Designing a minibinder against ribosome-binding factor A

An exposed β-strand poses a double chemical problem: its backbone needs hydrogen-bond partners, while the side chains around it need shapes and charges that suit them. The site on ribosome-binding factor A from Candidatus Vogelbacteria offered such a strand, flanked by helices that mixed nonpolar patches with charged residues. All structures and binding effects described here were computed, not measured.

The target sequence was: MPDLHHHRLERSLTELVAKFINQEASTQSLVTVTRLKLSEDQYHADIYISVLPEAEERAALAFVKNHLSELRDYVKKQANFRSLPHFTVDLDYEEKARQMGS

The starting 73-residue minibinder was: MSEGEKYILKLRNIHRLLQELISGKDPEKIIEELHELIKEDEHIYVFKTKDASVIAYIDDDGSLVVEITPKEQ

Structure prediction before any mutation:
Amino acid sequence: MPDLHHHRLERSLTELVAKFINQEASTQSLVTVTRLKLSEDQYHADIYISVLPEAEERAALAFVKNHLSELRDYVKKQANFRSLPHFTVDLDYEEKARQMGS
Amino acid sequence: MSEGEKYILKLRNIHRLLQELISGKDPEKIIEELHELIKEDEHIYVFKTKDASVIAYIDDDGSLVVEITPKEQ
Repeated sequence: MPDLHHHRLERSLTELVAKFINQEASTQSLVTVTRLKLSEDQYHADIYISVLPEAEERAALAFVKNHLSELRDYVKKQANFRSLPHFTVDLDYEEKARQMGS
Repeated sequence: MSEGEKYILKLRNIHRLLQELISGKDPEKIIEELHELIKEDEHIYVFKTKDASVIAYIDDDGSLVVEITPKEQ
């Protein structure tokens, strides 16, 4: 079916995730939402982030993991979704290591 | 230099540009440099300080979007 609708939804969710992260207090770190993969059935959304400095990676990842229910509530308020995906989050190691192979 | 190392250097440059932007330095030059640096990716960058936060990304028509939200004093 139209992949354009799926892509628009992924983009919308990505922006909401970024806005959620943006409203939480955290100094001196850059958090990049590098991609969001929404499953074909739209019940699952996998969030990938990169964090600088590297020393802040664990704290940033843990923060998002521990606030996934708050993220879900935020998304529900912003977009009037009737059904929300279950969110997961992980670091985007593929983006950092892409094309290295070796 | 590995692709991972190139990516980290790119992120450090983005981080510096966003810090300079929040501090009120020459915004036109910083916006131009930032656009050139991220023009081909679909990432969304979030940078926060105690005084402000920034979201930056490339929209569907290739324009740079930068939203700066000042924090309450």

In the starting model, the binder's first strand paired with the target's, joining the backbones of binder Ile44 and Val46 to target Val33 and Val31. The binder's first helix lay over target Leu30, Ser50, Leu52 and Glu95, and its second strand met target Lys19 and Asn22. Each round made one or more edits to the best design so far, called the reference.

In round 1, what happened to predicted binding with Phe47Tyr was that it went up. This residue in the binder's first strand rested against target Ser29 and Leu30 both before and after. The added hydroxyl may have suited the polar surroundings, but it formed no identified hydrogen bond, so the contacts left the gain unexplained. Tyr47 was carried forward.

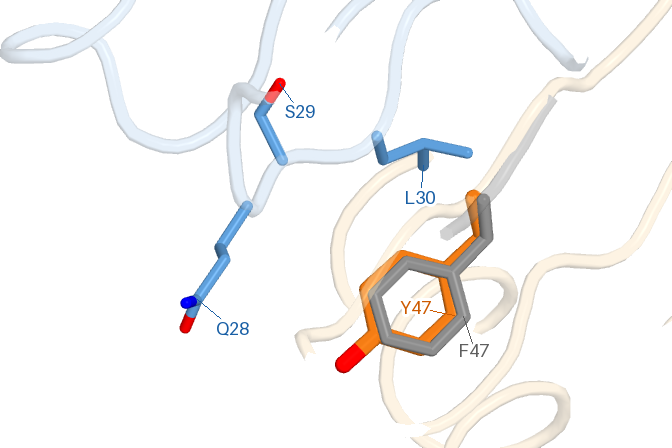
Phe47Tyr beside target Gln28, Ser29 and Leu30, with the old side chain gray, the new one orange and target residues blue. In every panel, a dashed line is a polar contact in that particular model; a bond that most other predictions lack is treated as absent in the text.

Relative to the reference, round 2's Tyr47Phe, Lys48Asp and Lys71Arg greatly weakened the predicted association. Binder Lys48, in the first strand, had hydrogen-bonded to the backbone of target Asn22 and Ala25 and paired its own backbone with Ser29. Asp48 only grazed that region, plausibly because a short carboxylate cannot donate to backbone carbonyls as lysine can. Binder Arg71 reached the Ala25 backbone from a loop, but the set also undid the previous gain, and it was discarded.

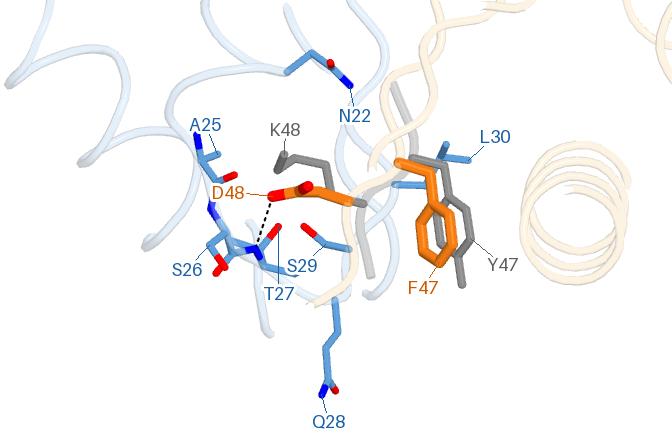
Lys48Asp and Tyr47Phe with target Asn22 and the stretch from Ala25 to Leu30.

Round 3 combined Glu5Arg, Leu11Tyr and Glu42Phe, and predicted binding suffered. In the binder's first helix, Arg5 hardly reached the target, while Tyr11 traded leucine's contact with target Leu52 for a hydrogen bond to Glu95. Neighboring binder Tyr7 lost its bond to target Ser50, and Phe42 lost the binder loop's backbone bond to target Arg11. The new hydrogen bond apparently did not repay these losses.

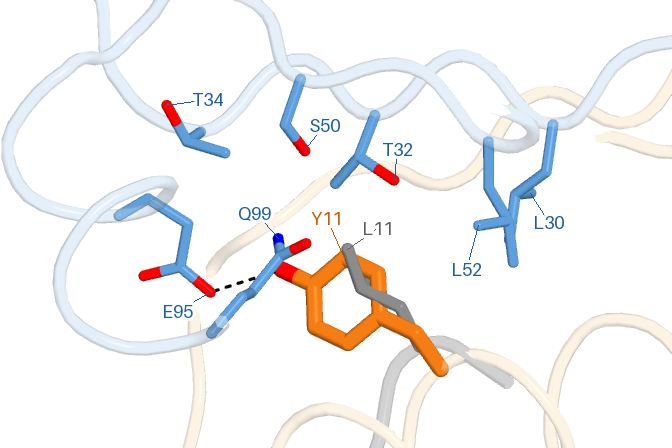
Leu11Tyr among target Leu30, Thr32, Thr34, Ser50, Leu52, Glu95 and Gln99.

With Glu5Arg and Ile55Lys in round 4, predicted binding went down sharply. No reliable bound arrangement emerged, so new contacts could not be read. Binder Glu5 had made no steady contact, whereas Ile55, in the second strand, had lain against target Ala18 and Lys19. A positive charge beside that lysine was a reasonable suspect, though it was not tested alone.

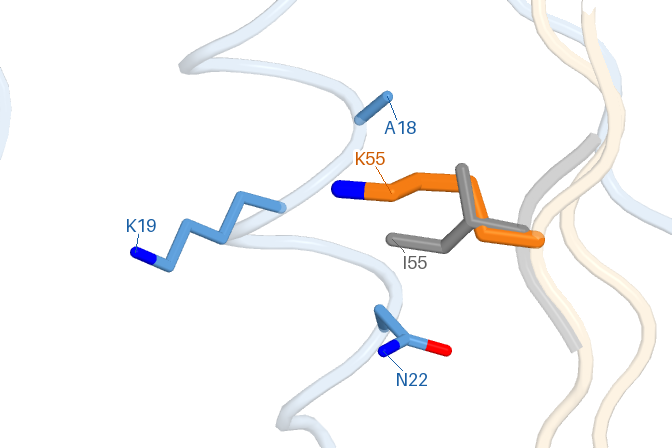
Ile55Lys with target Ala18, Lys19 and Asn22.

Compared with the reference, round 5's Tyr7Phe, Ile55Leu and Tyr57Trp greatly strengthened the predicted association. In the binder helix, Phe7 gave up the hydrogen bond to target Ser50 but fitted against Thr34, Ser50 and Glu95. In the second strand, Leu55 kept target Ala18 and Lys19 and added Asn22, while Trp57, like the tyrosine before it, only brushed target Arg11 and Glu15. Closer nonpolar packing was a likely reason, although no single edit could be credited. All three entered the reference.

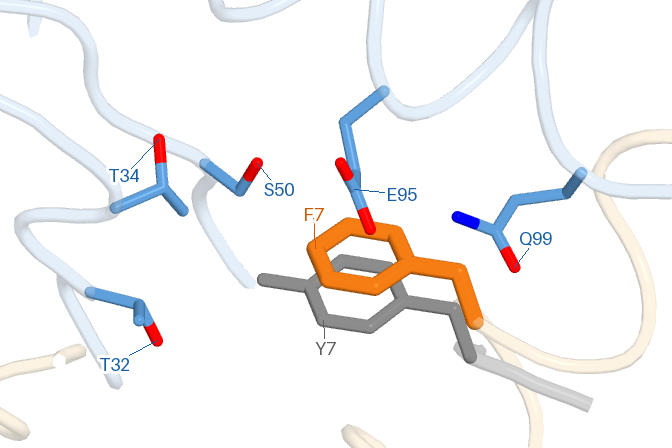
Tyr7Phe among target Thr32, Thr34, Ser50, Glu95 and Gln99.

As for Arg12Glu in round 6, predicted binding suffered. Arg12, in the binder helix, had leaned on target Leu52, which the shorter glutamate scarcely reached. Arginine's long hydrocarbon stem can cover a nonpolar neighbor, but the edit also reversed a charge, and either change could have mattered. Arg12 stayed.

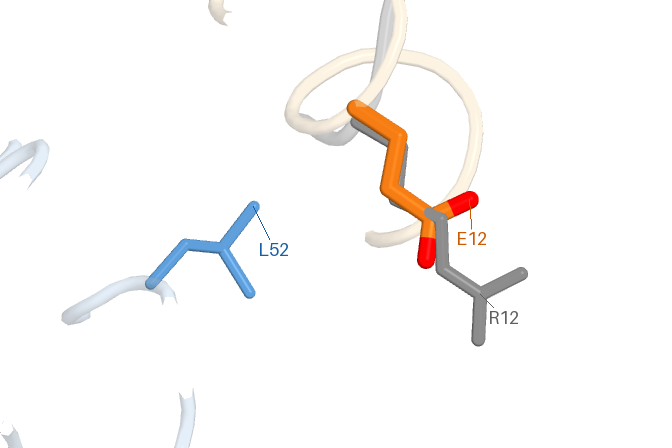
Arg12Glu beside target Leu52.

Round 7 paired Arg12Glu with Leu55Ser, and predicted binding went down. This time binder Glu12 did rest on target Leu52, so lost contact alone was an incomplete account of glutamate's effect. Binder Ser55 hydrogen-bonded to target Asn22 but surrendered leucine's packing along that helix. Since Arg12Glu was already unfavorable by itself, the serine's own cost remained uncertain.

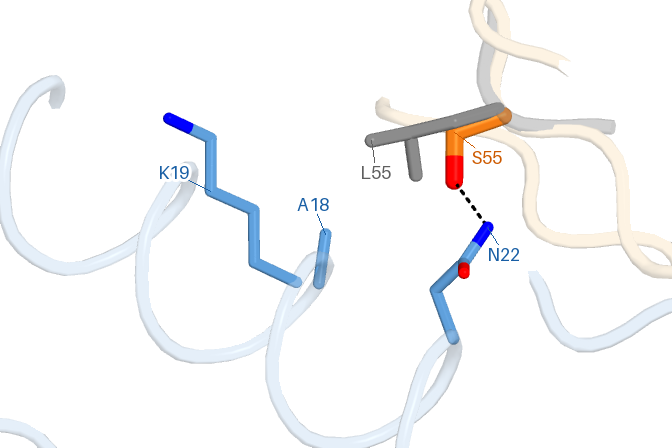
Leu55Ser beside target Ala18, Lys19 and Asn22.

Against the reference, round 8's Ile44Val, Tyr45Phe and Tyr47Phe greatly weakened the predicted association. All three lay in the binder's first strand. Val44 kept its backbone bond to target Val33 but no longer packed against Glu15, and both phenylalanines kept the tyrosines' partners among target Ser29, Leu30 and Thr32. Such modest contact changes did not explain so large a loss, although removing the hydroxyl at binder position 47 reversed a known gain.

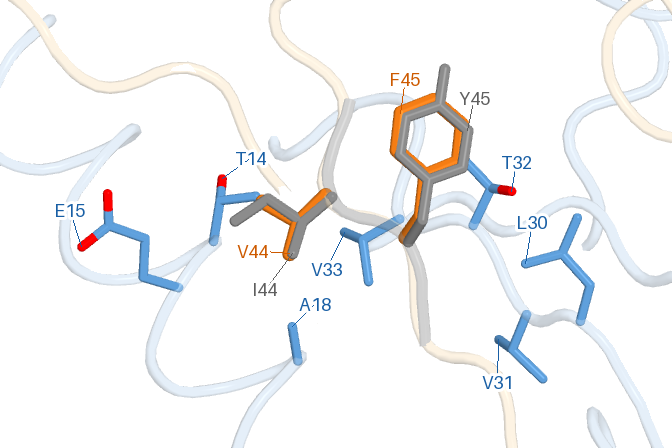
Ile44Val and Tyr45Phe with target Thr14, Glu15, Ala18 and Leu30 through Val33.

When round 9 introduced Lys6Asn and Leu11Tyr, predicted binding suffered. Binder position 6, in the first helix, had no steady target contact in either form. Tyr11 again left target Leu52 and hydrogen-bonded to Glu95, while binder Phe7 lost its packing on target Ser50. Both designs carrying Tyr11 had thus disturbed position 7, suggesting that the larger ring crowded this part of the interface.

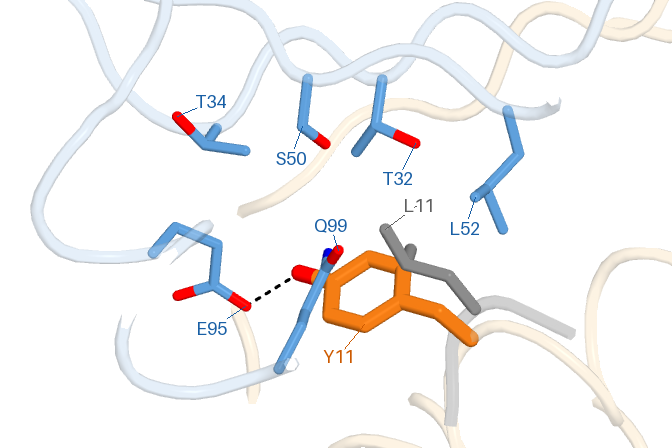
Leu11Tyr among target Thr32, Thr34, Ser50, Leu52, Glu95 and Gln99.

With Ile14Val and Pro70Arg in round 10, predicted binding went up. Binder position 14, in the first helix, only skimmed target Leu30 before and after, and position 70, in the third strand, made no steady contact. Elsewhere, binder Trp57 settled against target Glu15. An indirect effect on the binder's shape was possible, but the edited residues' contacts offered no explanation. Both edits were carried forward.

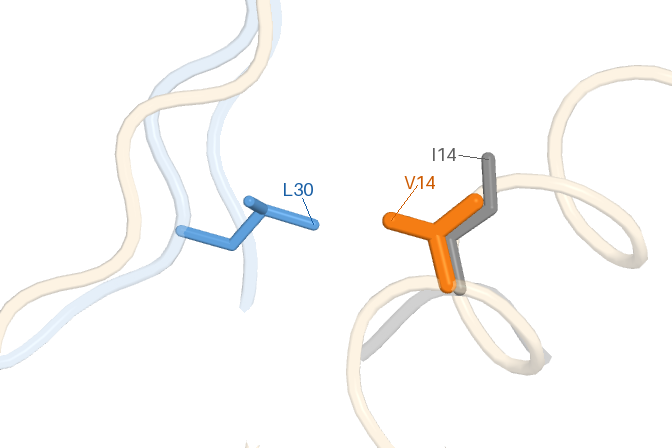
Ile14Val near target Leu30.

Relative to this new reference, round 11's Glu42Arg and His43Ile greatly weakened the predicted association. In the loop before the binder's first strand, Glu42 had made a backbone hydrogen bond to target Arg11. Arg42 lost it and set one positive charge near another. Binder Ile43 kept histidine's contact with target Thr32 but not Thr34. Repulsion was a plausible contributor, inseparable here from the poorer packing.

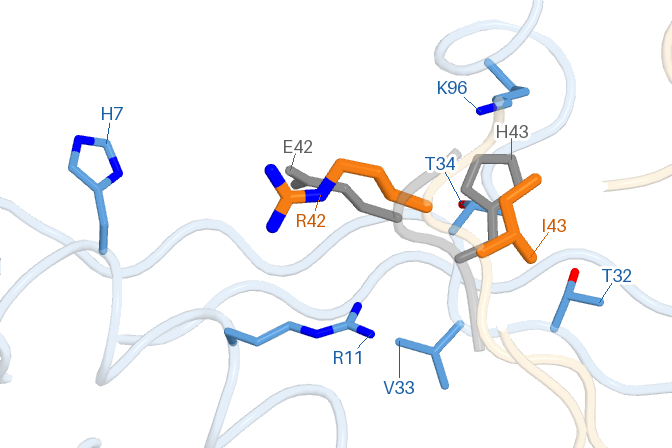
His43Ile and Glu42Arg with target His7, Arg11, Thr32, Val33, Thr34 and Lys96.

Round 12 brought Glu42His, Tyr47Leu and Lys48Ser, and predicted binding suffered. Binder His42 preserved the backbone bond to target Arg11, but Leu47 shifted from target Ser29 toward Gln28 while keeping Leu30. Binder Ser48 still hydrogen-bonded to the backbone of target Asn22 and Ala25, yet its own backbone paired with Thr27 instead of Ser29. This end of the strand seemed to have settled into a less favorable arrangement.

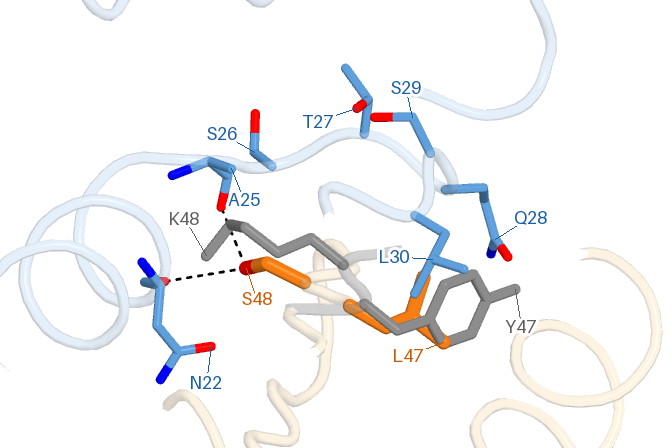
Lys48Ser and Tyr47Leu with target Asn22 and the stretch from Ala25 to Leu30.

Under round 13's Ile44Thr, Tyr47Met and Leu55Ser, predicted binding went down steeply. Binder Thr44 retained the backbone bond to target Val33 but lost isoleucine's packing on Thr14, Glu15 and Ala18. Binder Met47 only grazed target Ser29 and Leu30, and Ser55 made no steady contact. Some strand pairing survived, but it appeared insufficient without the side chains packed around it.

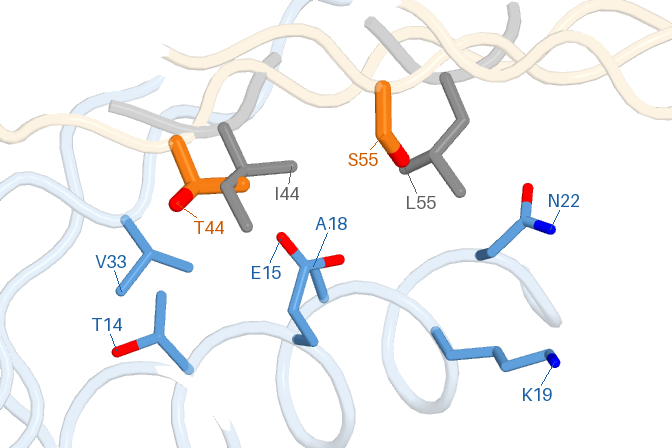
Ile44Thr and Leu55Ser with target Thr14, Glu15, Ala18, Lys19, Asn22 and Val33.

Set against the reference, round 14's Ile44Val and Thr49Lys greatly weakened the predicted association. The binder shifted on the target, and Val44 lost all steady contact, including the backbone bond to target Val33. Binder Thr49, further along the same strand, had brushed target Gln28, whereas Lys49 found no lasting partner. With the whole binder displaced, the lost contacts could not show which edit had started the movement.

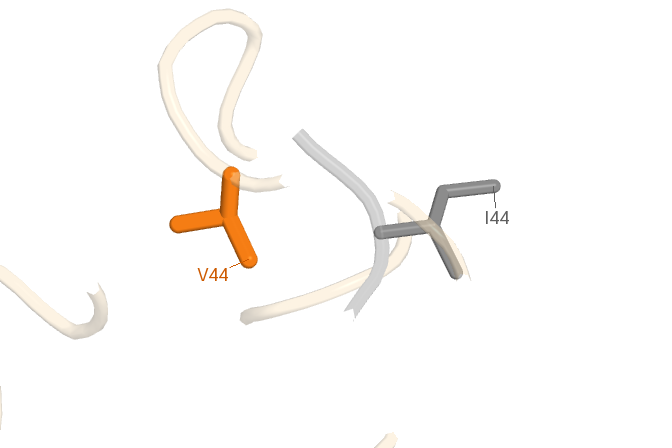
Ile44Val with the old binder laid onto the new pose, where no target residue was close enough to be drawn.

On the matter of Glu42Asn in round 15, predicted binding was essentially unaffected. Asparagine kept the binder loop's backbone hydrogen bond to target Arg11. Because that bond used the main chain, it seemed not to require a negative side chain. The reference kept Glu42.

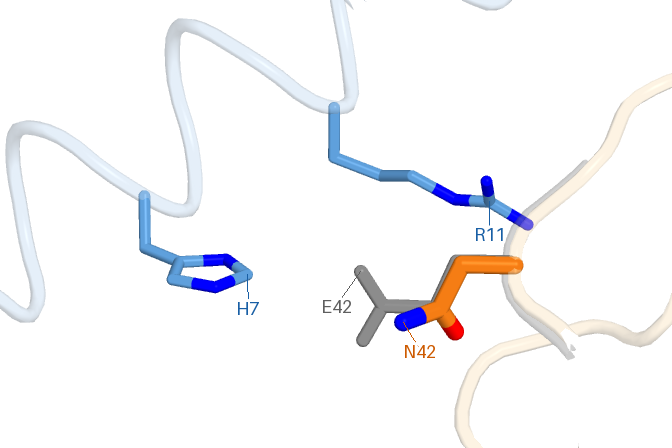
Glu42Asn near target His7 and Arg11.

With Ile44Val alone in round 16, predicted binding stayed about where it was. Binder Val44 preserved the packing on target Thr14, Glu15 and Ala18 and the backbone bond to Val33. Binder Glu42 exchanged its backbone bond to target Arg11 for a salt bridge, and binder Asp60 formed one too. The large losses in rounds 8 and 14 therefore probably arose from valine's companion edits or from the combinations. Ile44 stayed.

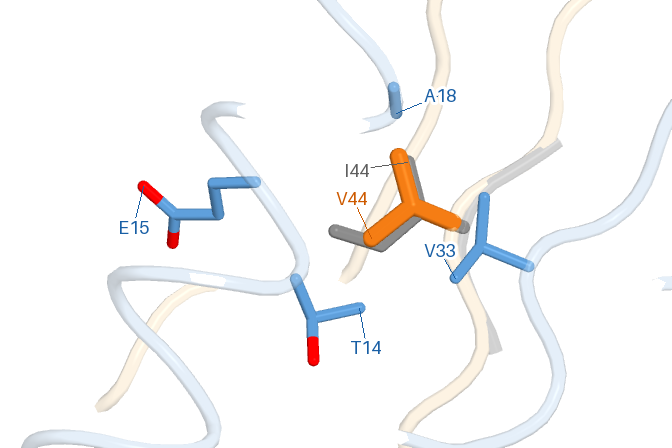
Ile44Val beside target Thr14, Glu15, Ala18 and Val33.

Relative to the reference, His43Leu in round 17 weakened the predicted association. Leucine touched target Thr32 and Thr34 from the binder loop just as histidine had, though binder Trp57 lost its contact with target Glu15. A flat, polar ring may have suited these threonines better than a branched hydrocarbon, which would also fit the loss with isoleucine in round 11.

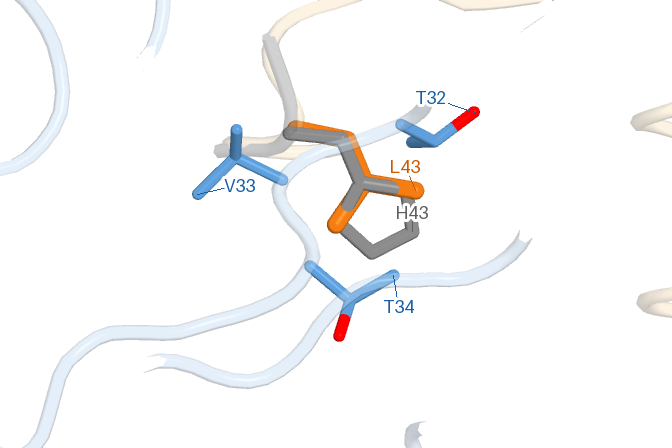
His43Leu beside target Thr32, Val33 and Thr34.

Round 18 combined His15Ala, Glu42Asp and Ile44Val, and predicted binding was little changed. In the binder helix, Ala15 kept target Leu30 but lost Leu52. Binder Asp42 held the backbone bond to target Arg11, and Val44 stayed paired with target Val33 while losing Glu15. Binder Leu11 and Val14 closed in on target Leu30, perhaps offsetting the losses. The reference was unchanged.

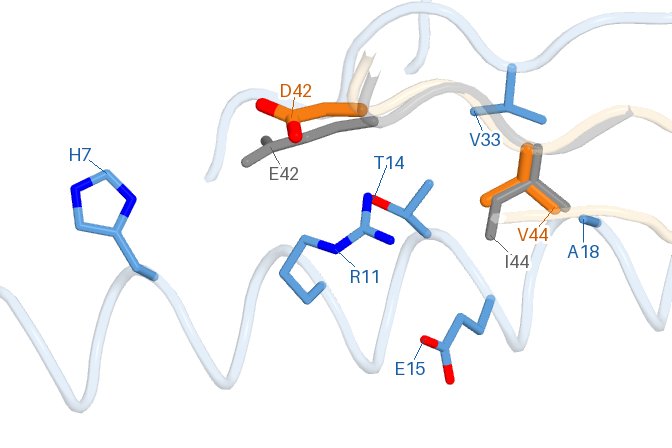
Ile44Val and Glu42Asp with target His7, Arg11, Thr14, Glu15, Ala18 and Val33.

The best design overall was the one from round 10, carrying Tyr7Phe, Ile14Val, Phe47Tyr, Ile55Leu, Tyr57Trp and Pro70Arg. It was predicted to bind far better than the start, with a confidently modelled interface.

Its sequence was: MSEGEKFILKLRNVHRLLQELISGKDPEKIIEELHELIKEDEHIYVYKTKDASVLAWIDDDGSLVVEITRKEQ

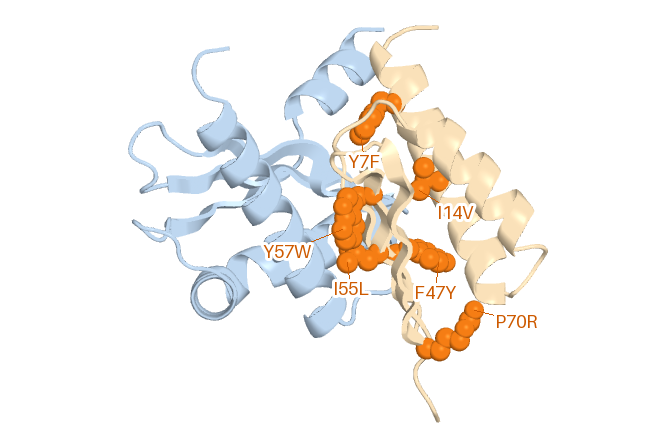
The whole final complex, with the target pale blue, the binder pale orange and side chains differing from the start as orange spheres.

The predictions favored a binder whose residues 44, 46 and 48 paired backbones with target Val33, Val31 and Ser29, with well-fitted side chains around them. Against the target helix bearing Ala18, that meant isoleucine or valine at binder position 44, valine at 46 and leucine at 55. Tyrosine was preferred to phenylalanine at 47, and the best design kept Tyr45 over target Leu30 and Thr32, and Lys48 bonded to the backbone of target Asn22 and Ala25. In the binder helix, the favored set was Phe7, Leu11 and Arg12. In the loop, histidine was preferred at 43, while 42 tolerated an acidic or small amide side chain near target Arg11.

The clearest binder edits to avoid, each predicted to be unfavorable alone, were Arg12Glu and His43Leu. Evidence from combined edits also argued against positive charges facing target Arg11 or Lys19, aspartate at binder position 48, lysine at 49, a bulky ring at 11, and small polar residues in place of the nonpolar packing at 44 and 55.